A binder for this site has to solve two chemical problems at once. Much of the surface is β-strand lined with small nonpolar side chains, which reward close, water-excluding contact. Among them sit acidic and basic residues, which lose solvent when covered and need a polar or charged partner in return. The target is a histidine kinase from Sphingomonas melonis, possibly only one domain of it, and the binder is a nanobody, a single antibody domain that makes contact largely through three loops, CDR1 to CDR3. Every structure and every binding effect described here comes from computation; nothing has been measured.

Target sequence: MLSSRCPSQGDAARFFELLANRLQLASTSIGTMMTAVAPIAMMSRRMRALAVVVADVVHFIETCAAKDASLKVYVALGFEDGQLVLGVGAEGEMVPAGSASAARGWRRASAIVQLLGGEAERGVDGERMVFGMTFPAGAAS

Starting binder sequence: QVQLVETGGGLVQPGGSLRLSCTASGFRAIDPFPTWYRQAPGKQRELVAVINTLDGKTNYTDSVRGRFTISRDNTKNMVYLQMNSLKPEDTAVYYCNVFFSSSWGQGTQVTVSS

Predicted starting complex, target first:
């Protein structure tokens, strides 16, 4: 899913807040969406690429939702020590992902992160699924 | 690295109250979700409460909603969990963290015993 709008040239926070709202409204599995996006200046090209990553990861999370689950989903984007850091996570009742479309979505998100010069990882910790993505200082251009 | 110290646990009767405190250092830009977790013996660690430090919104697991309150004091880099109307089912080791971190402190024991 791609956003048809970019709210402002220097303001990723509003952009990703709107994206998260759209993803929650489109889902029957997400009960709560919380976003914490630092006010980061970012090129529109990069915002659109990260939007695809967030959407793909949220879709992967949705395919892991147990029947009638109401997941709590969290999105964080910040900048620290010359690195852009993106976190997407979920908490709630989940089942192991087994669908080919879920695997393809994660592969696309990972490929985009690598294309941007970053690294991506995922993990499960209790009823929590976490996706972390980092882009070192040299990848900012 | 995030360093986490939990305090304030203890033994309390059902219906009682406790306030847990967490000091954390080394917060990173993606650590905007201070959290409290708990782990009862033989169970997986579960998320109890979360606060968004940017807008102050909170969320809770259903079993504690209305009884527990997470809050933050930015001036002291402190996170709190106020626990009211405690039940024996709340007995656990309580941990603070930030949602995306895999580092853990020692936790603080809460025991609710009739």
């Amino acid at each position: 899913m791609l956003s048809s709008r970019c709210p402002s040239q220097g303001d990723a926070a509003r952009f990703f807040e709107l994206l998260a709202n759209r993803l929650q409204l489109a889902s029957t599995s997400i009960g709560t969406m919380m976003t914490a996006v630092a006010p980061i200046a970012m090129m529109s090209r990069r915002m659109r690429a990260l939007a695809v990553v967030v959407a793909d990861v949220v879709h992967f999370i949705e395919t892991c939702a147990a029947k009638d689950a109401s997941l709590k989903v969290y999105v964080a984007l910040g900048f620290e020590d010359g690195q852009l850091v993106l976190g997407v996570g979920a908490e709630g009742e989940m089942v192991p992902a087994g669908s080919a479309s879920a695997a393809r979505g994660w592969r696309r998100a990972s490929a985009i992160v690598q294309l941007l010069g970053g690294e991506a990882e995922r993990g499960v910790d209790g009823e929590r699924m976490v996706f972390g993505m980092t882009f070192p200082a040299g990848a900012a251009s | 690295q995030v360093q986490l110290v939990e305090t304030g646990g203890g033994l309390v009767q059902p219906g009682g109250s406790l306030r847990l405190s967490c000091t954390a250092s080394g917060f990173r830009a993606i650590d905007p979700f201070p959290t409290w977790y708990r782990q009862a013996p033989g169970k997986q660690r579960e998320l109890v409460a979360v606060i968004n430090t940017l807008d102050g919104k909170t969320n809770y697991t259903d079993s504690v909603r209305g009884r527990f309150t997470i809050s933050r004091d930015n001036t002291k880099n402190m996170v709190y969990l106020q626990m009211n109307s405690l039940k024996p089912e709340d007995t656990a080791v309580y941990y603070c963290n930030v949602f995306f971190s895999s580092s853990w402190g020692q936790g603080t024991q809460v025991t609710v015993s009739s």

Residues are numbered sequentially along each chain. In the starting model, binder CDR1 lays F33 over target M34, T35, A36, Y74 and V75, while A29 gives a backbone hydrogen bond to E80. In CDR2, the N52 side chain hydrogen-bonds to the backbone of T35, and N59 reaches T32 and K72. In CDR3, F99 and F100 cover Y74 and the strand residues around it. The starting design is the first current lead, and each round is compared with the lead at that point.

**Round 1: N52->D + F100->L**

The first swap changes the CDR2 asparagine that hydrogen-bonds to the backbone of target T35. The second replaces a CDR3 phenylalanine that rests against Y74, A76, G87, V88 and V130. Together they rank far worse than the current lead, which stays unchanged. The model finds no dependable placement for the pair, so no new contacts can be read. Leucine keeps the greasy character but loses the aromatic ring, and aspartate adds a charge; either could contribute.

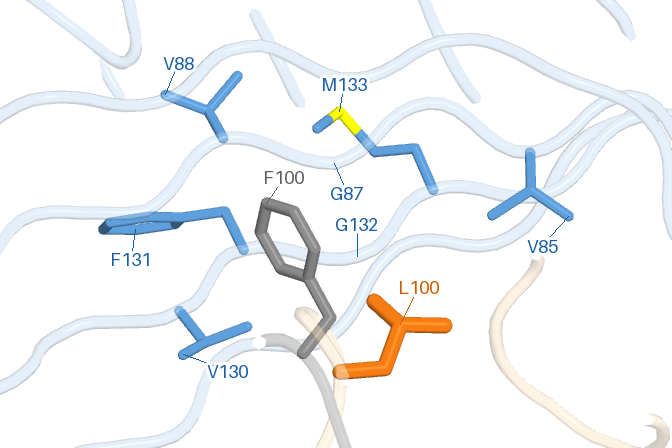
F100->L near target residues V85, G87, V88 and V130, with the old side chain gray, the new one orange and the target's residues blue. These views use one predicted model apiece and draw its polar contacts as dashes; the text follows the consensus of the predictions, so the two can differ.

**Round 2: K57->Y + F99->T**

K57, in CDR2, makes only slight contact with target M34. F99, in CDR3, covers Y74, G89, R128 and V130, and its backbone hydrogen-bonds to R128. With both swaps, the design is predicted to bind far more weakly, and the lead is retained. Its pose is too uncertain to interpret. A likely factor is that threonine is much smaller than phenylalanine and covers less nonpolar surface, though the K57 swap is not tested separately.

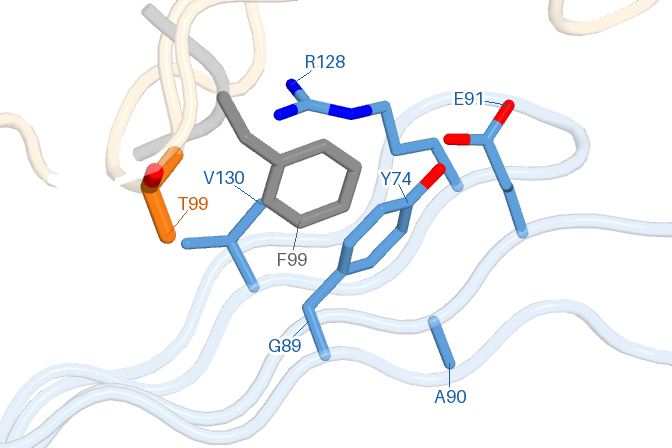
F99->T beside target residues Y74, G89, R128 and V130.

**Round 3: F100->S**

This single swap returns to F100, the CDR3 residue set against Y74, A76, G87, V88 and V130 of the target. Serine is small and polar where phenylalanine is large and nonpolar. The change is predicted to destabilize the complex severely, and the lead does not move. No reliable arrangement emerges. Because nothing else changes, the loss belongs to this position, probably because serine cannot replace the ring's nonpolar contact.

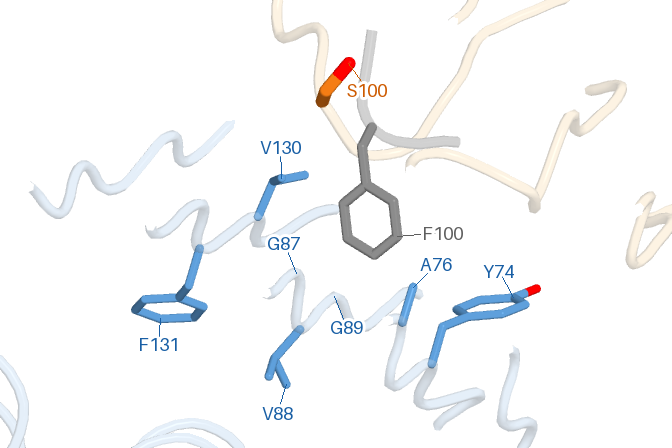
F100->S facing target residues Y74, A76, V88 and V130.

**Round 4: R28->K + V50->E**

R28, in CDR1, lightly touches target E80, and lysine preserves its positive charge. V50, in CDR2, sits against Y74, and glutamate replaces its compact nonpolar side chain with a longer, acidic one. The double variant is expected to be a much weaker binder and is not carried forward. Its modelled position is not trustworthy. The acidic group beside an aromatic neighbor is the more drastic chemical change, but the round cannot separate the two effects.

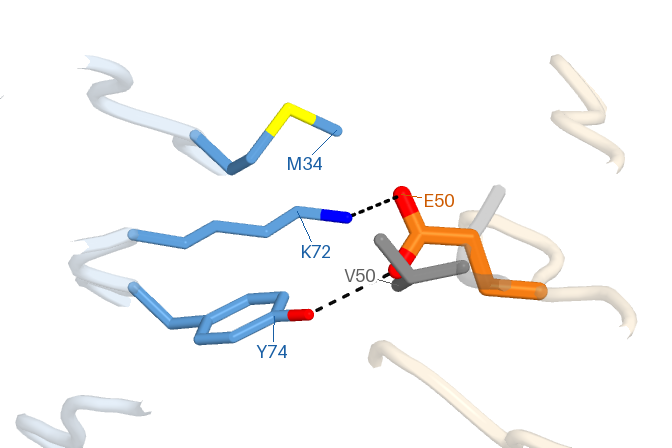
V50->E near target residues M34, K72 and Y74.

**Round 5: V50->D**

Here V50 changes alone, from a valine resting on target Y74 to the shorter acid, aspartate. Predicted binding is weaker, a plain loss rather than a collapse, and the current lead stands. D50 now hydrogen-bonds to Y74, and binder W104 gains a hydrogen bond to D125, while F33 no longer contacts V75. The new polar contacts evidently do not compensate, perhaps because a charge is costly to bury where valine made nonpolar contact.

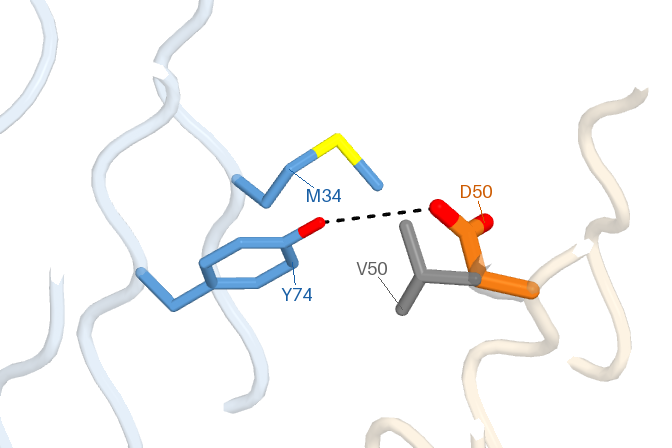
V50->D beside target residues M34 and Y74.

**Round 6: F27->R + F33->L**

F27 lies in CDR1 without a steady target contact. F33, in the same loop, covers M34, T35, A36, Y74 and V75. One swap introduces a positive charge; the other trades an aromatic ring for a smaller aliphatic side chain. The pair ranks far worse, leaving the lead in place. With no dependable pose, the contacts cannot explain the result. Loss of the F33 ring is a plausible contributor, but arginine at 27 may matter too.

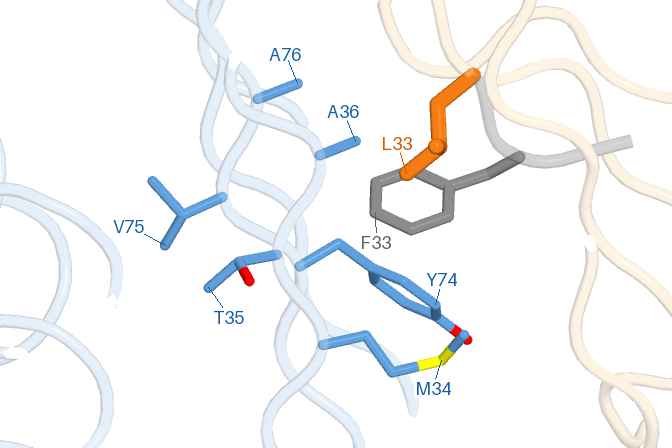
F33->L over target residues M34, A36, Y74 and V75.

**Round 7: K57->E + N59->T**

Both positions are in CDR2. K57 only grazes target M34, while N59 hydrogen-bonds to T32 and lies against K72. The swaps reverse the charge at 57 and shorten the side chain at 59. This variant is predicted to bind more weakly, so neither swap is kept. E57 makes no steady contact, and T59 touches only M34, slightly. Y37 gains a hydrogen bond to E91, but V50 leaves Y74 and F99 leaves R128. Threonine's shorter reach may explain the lost contacts at 59.

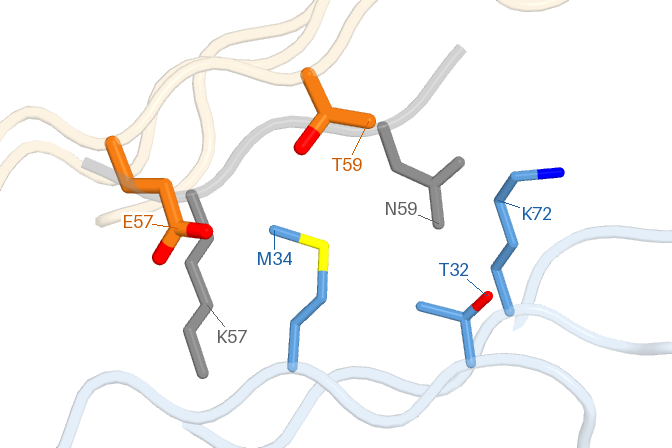
K57->E and N59->T near target residues T32, M34 and K72.

**Round 8: F33->W**

F33, in CDR1, rests on target M34, T35, A36, Y74 and V75. Tryptophan keeps the aromatic character but is larger. On its own, this swap makes predicted binding far weaker, and F33 remains in the lead. The modelled complex gives no firm placement to inspect. A reasonable inference is that the extra bulk is poorly accommodated here.

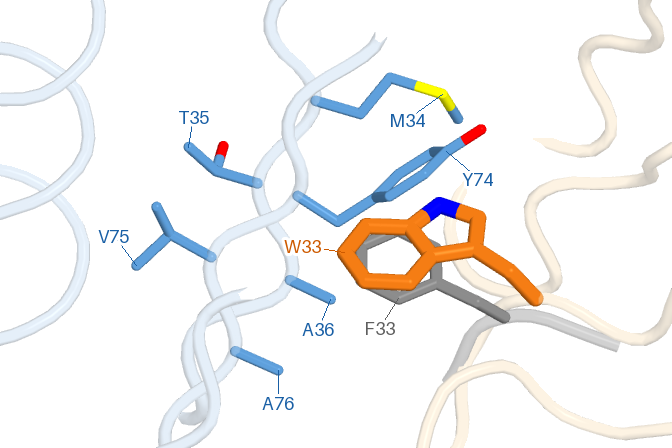
F33->W against target residues M34, A36, Y74 and V75.

**Round 9: F27->L + F33->L**

Two CDR1 phenylalanines become leucines: F27, which has no steady target contact, and F33, which covers M34, T35, A36, Y74 and V75. The double swap is predicted to destabilize the complex strongly, and the lead is kept. Again the pose is unreliable. Leucine at 33 is smaller and lacks a ring, a possible reason for the loss, but the effect of the F27 swap is not isolated.

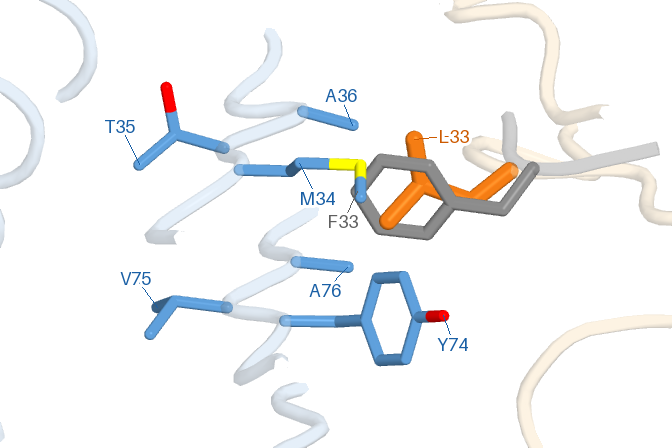
F33->L near target residues M34, T35, Y74 and A76.

**Round 10: A29->S + F100->G**

A29, in CDR1, gives a backbone hydrogen bond to target E80, and serine adds a small polar group there. In CDR3, glycine removes the whole F100 side chain, which rests on Y74, A76, G87, V88 and V130. The combination is expected to be a far weaker binder, and the lead is untouched. No new interface can be read with confidence. The missing aromatic side chain fits the size of the loss, though A29->S is not tested alone.

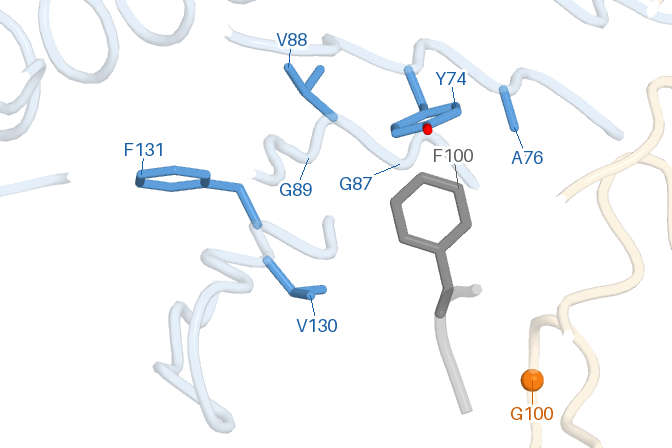
F100->G laid onto the earlier design's pose, with target residues Y74, A76, V88 and V130.

**Round 11: F33->M**

This round changes only F33, the CDR1 ring over target M34, T35, A36, Y74 and V75. Methionine is nonpolar and flexible but not aromatic. The swap ranks far worse than the current lead, which goes on unchanged. There is no trustworthy pose to compare. Nonpolar character alone therefore appears insufficient at this position; an aromatic ring of phenylalanine's size may suit it better.

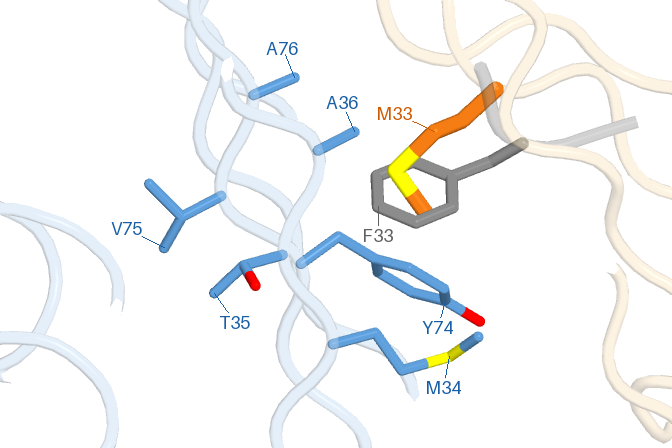
F33->M beside target residues M34, A36, Y74 and V75.

**Round 12: A29->N**

A29 sits in CDR1, where its backbone hydrogen-bonds to target E80. Asparagine keeps a modest size while adding a polar amide side chain. This swap ranks better, and N29 enters the current lead. The backbone hydrogen bond to E80 remains, and the side chain adds its own to the same residue. That extra polar pairing with an acidic neighbor is the likely source of the predicted gain.

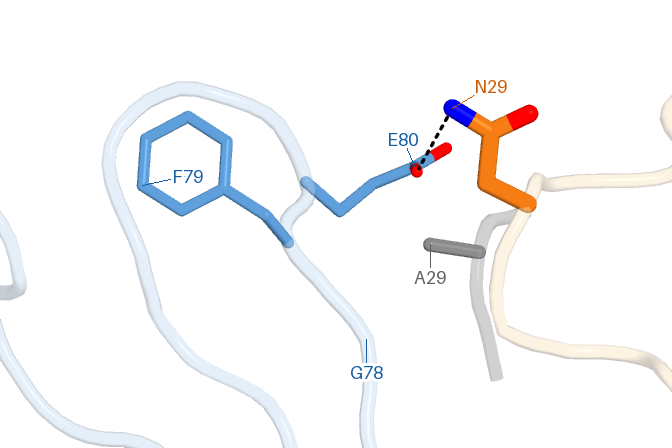
A29->N near target residues G78, F79 and E80.

**Round 13: P32->L + F99->W**

In the N29 lead, P32 of CDR1 rests on target A36 and A76. F99 of CDR3 covers Y74, G89, A90 and R128, with a backbone hydrogen bond to R128. The swaps put leucine at 32 and a larger aromatic at 99. Predicted binding becomes far weaker, so both are dropped. L32 keeps A36 but not A76; W99 reaches V130 but loses A90, R128 and the backbone hydrogen bond. These losses may contribute, without showing which swap causes them.

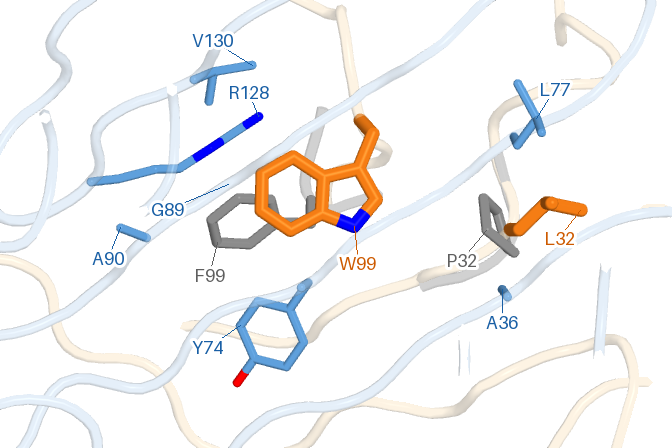
P32->L and F99->W among target residues A36, Y74, G89, R128 and V130.

**Round 14: R28->T + F99->W**

R28, in CDR1, now forms a salt bridge with target E80. F99 still covers Y74, G89, A90 and R128 and hydrogen-bonds to R128 through its backbone. Threonine removes the positive charge at 28, and tryptophan enlarges the ring at 99. The pair is predicted to bind far more weakly, leaving the N29 lead in place. T28 only brushes E80. W99 contacts Y74, G87, V88 and G89 but not R128, while F100 loses Y74 and V88. Loss of the charge pair is one plausible cost.

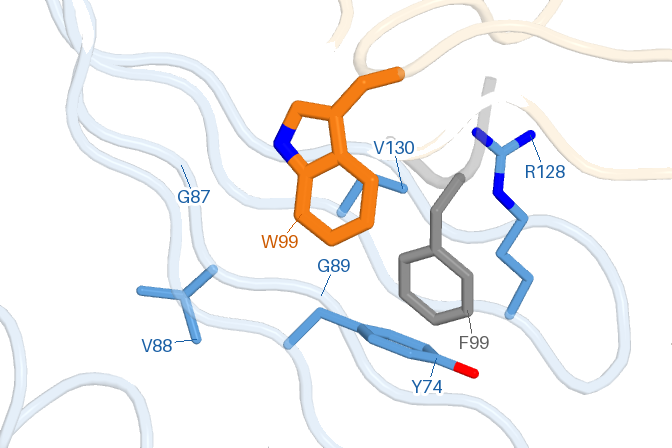
F99->W with the old binder laid onto the new pose, near target residues Y74, V88, G89 and R128.

**Round 15: F33->L + L54->G**

F33, in CDR1, covers target M34, T35, A36, Y74 and V75, while L54, in CDR2, rests on A36 and V37. Leucine replaces the ring, and glycine removes the other side chain altogether. The double swap is expected to be a much weaker binder, and the lead survives intact. Its placement is too uncertain for a contact comparison. Both changes reduce nonpolar bulk, which probably hurts, but their shares cannot be divided.

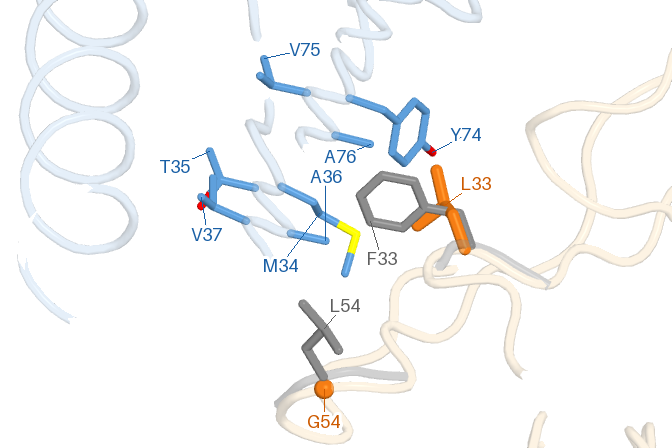
F33->L and L54->G laid onto the earlier design's pose, with target residues M34, A36, V37 and Y74.

**Round 16: N59->S + F100->V**

N59, in CDR2, hydrogen-bonds to target T32 and lies against K72. F100, in CDR3, rests on Y74, A76, G87, V88 and V130. Serine shortens the first side chain; valine is nonpolar but smaller than phenylalanine and has no ring. Together they rank far worse, and neither is carried forward. The model offers no dependable pose. Reduced coverage at 100 is a likely factor, with the loss of asparagine's reach another possibility.

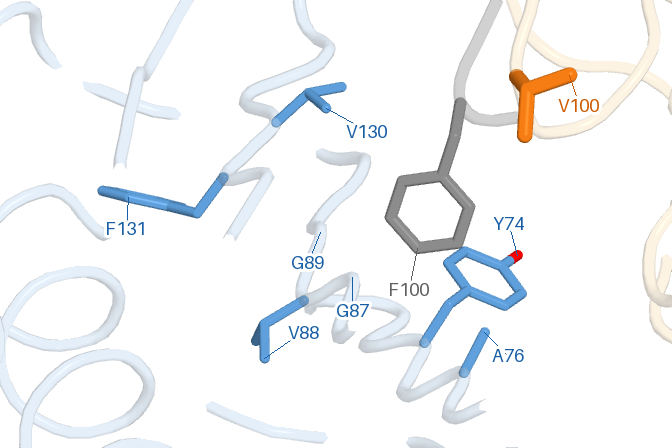
F100->V laid onto the earlier design's pose, with target residues Y74, A76, V88 and V130.

**Round 17: P34->R + F99->W**

P34, in CDR1, has no steady target contact. F99, in CDR3, covers Y74, G89, A90 and R128 and gives a backbone hydrogen bond to R128. The swaps bring in a positive charge at 34 and a larger aromatic at 99. This pair is predicted to stabilize the complex by a large margin, and R34 and W99 join N29 in the lead. W99 keeps the earlier contacts, adds E91 and V130, and hydrogen-bonds to E91; Y37 also hydrogen-bonds to E91. Tryptophan's size and polar NH plausibly help. R34 still makes no steady contact, so its role is unexplained.

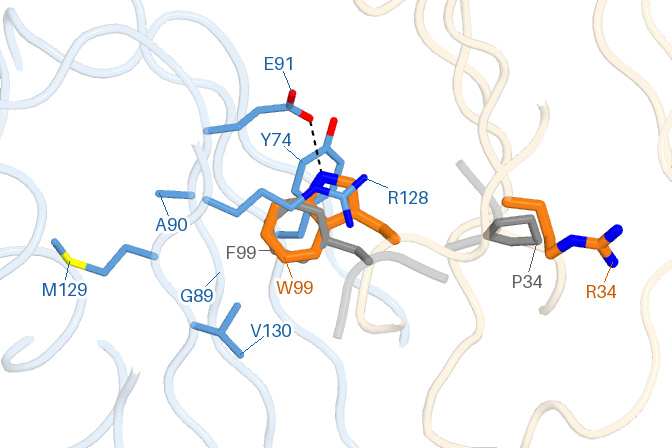
P34->R and F99->W near target residues Y74, A90, E91, R128 and V130.

**Round 18: N29->A + P32->Y**

Both swaps are in CDR1. N29 holds target E80 through a backbone hydrogen bond, and P32 rests on A36 and A76. Alanine removes the amide side chain at 29, while tyrosine supplies a large aromatic at 32. The pair ranks better, so A29 and Y32 are carried forward with R34 and W99. A29 keeps the backbone hydrogen bond and rests on E80 and V85; Y32 covers A36 and G78, and I30 gains A76 and L77. Broader nonpolar contact may outweigh the loss of F33's contact with V75, but the two swaps are not separated.

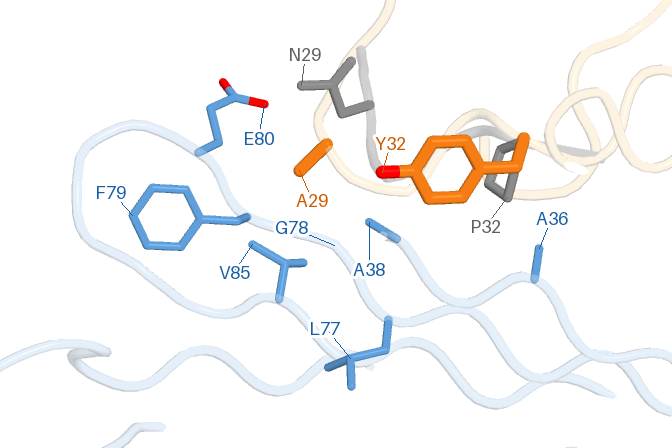
N29->A and P32->Y near target residues A36, G78, E80 and V85.

**The overall best design**

The design from round 18 is the overall best. It differs from the start by P32->Y, P34->R and F99->W, and it is predicted to bind far more tightly than the starting design.

Final binder sequence: QVQLVETGGGLVQPGGSLRLSCTASGFRAIDYFRTWYRQAPGKQRELVAVINTLDGKTNYTDSVRGRFTISRDNTKNMVYLQMNSLKPEDTAVYYCNVWFSSSWGQGTQVTVSS

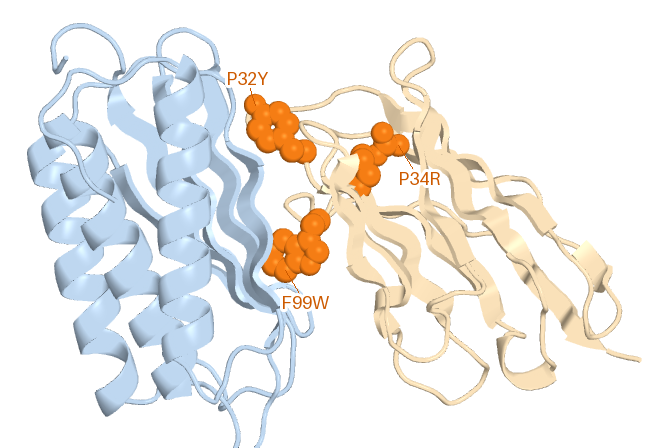
The whole final complex, with the target pale blue, the binder pale orange and the side chains that differ from the start shown as orange spheres.

**What this target wants from a binder**

The predictions favor an aromatic core supported by well-placed polar contacts. F33 should stay phenylalanine: tryptophan and methionine each fail alone, and leucine fails in every combination tried. F100 also looks best kept. Serine alone is strongly unfavorable, while leucine, glycine and valine fail alongside other swaps.

Position 99 favors a large aromatic, but its setting matters. Tryptophan ranks far better with R34, yet far worse with L32 or T28. In the favorable model it contacts both E91 and R128; in the others it contacts neither. Whether R34 is needed remains open.

V50 is best left small and nonpolar, since aspartate alone weakens predicted binding and glutamate fails beside a second swap. Around E80, a backbone hydrogen bond from position 29 recurs. Asparagine there helps on its own, but alanine works in the final design alongside Y32, so neither is a fixed rule. Tyrosine at 32 is promising, though not isolated.

Polar and charged positions deserve restraint. N52 and N59 make useful-looking hydrogen bonds, and K57 forms a salt bridge with E17 in the final model; their replacements appear only in losing pairs, so their individual value is unproven. The predictions advise against shrinking the aromatic core, placing an acid at 50, or assuming that a swap good in one background will be good in another.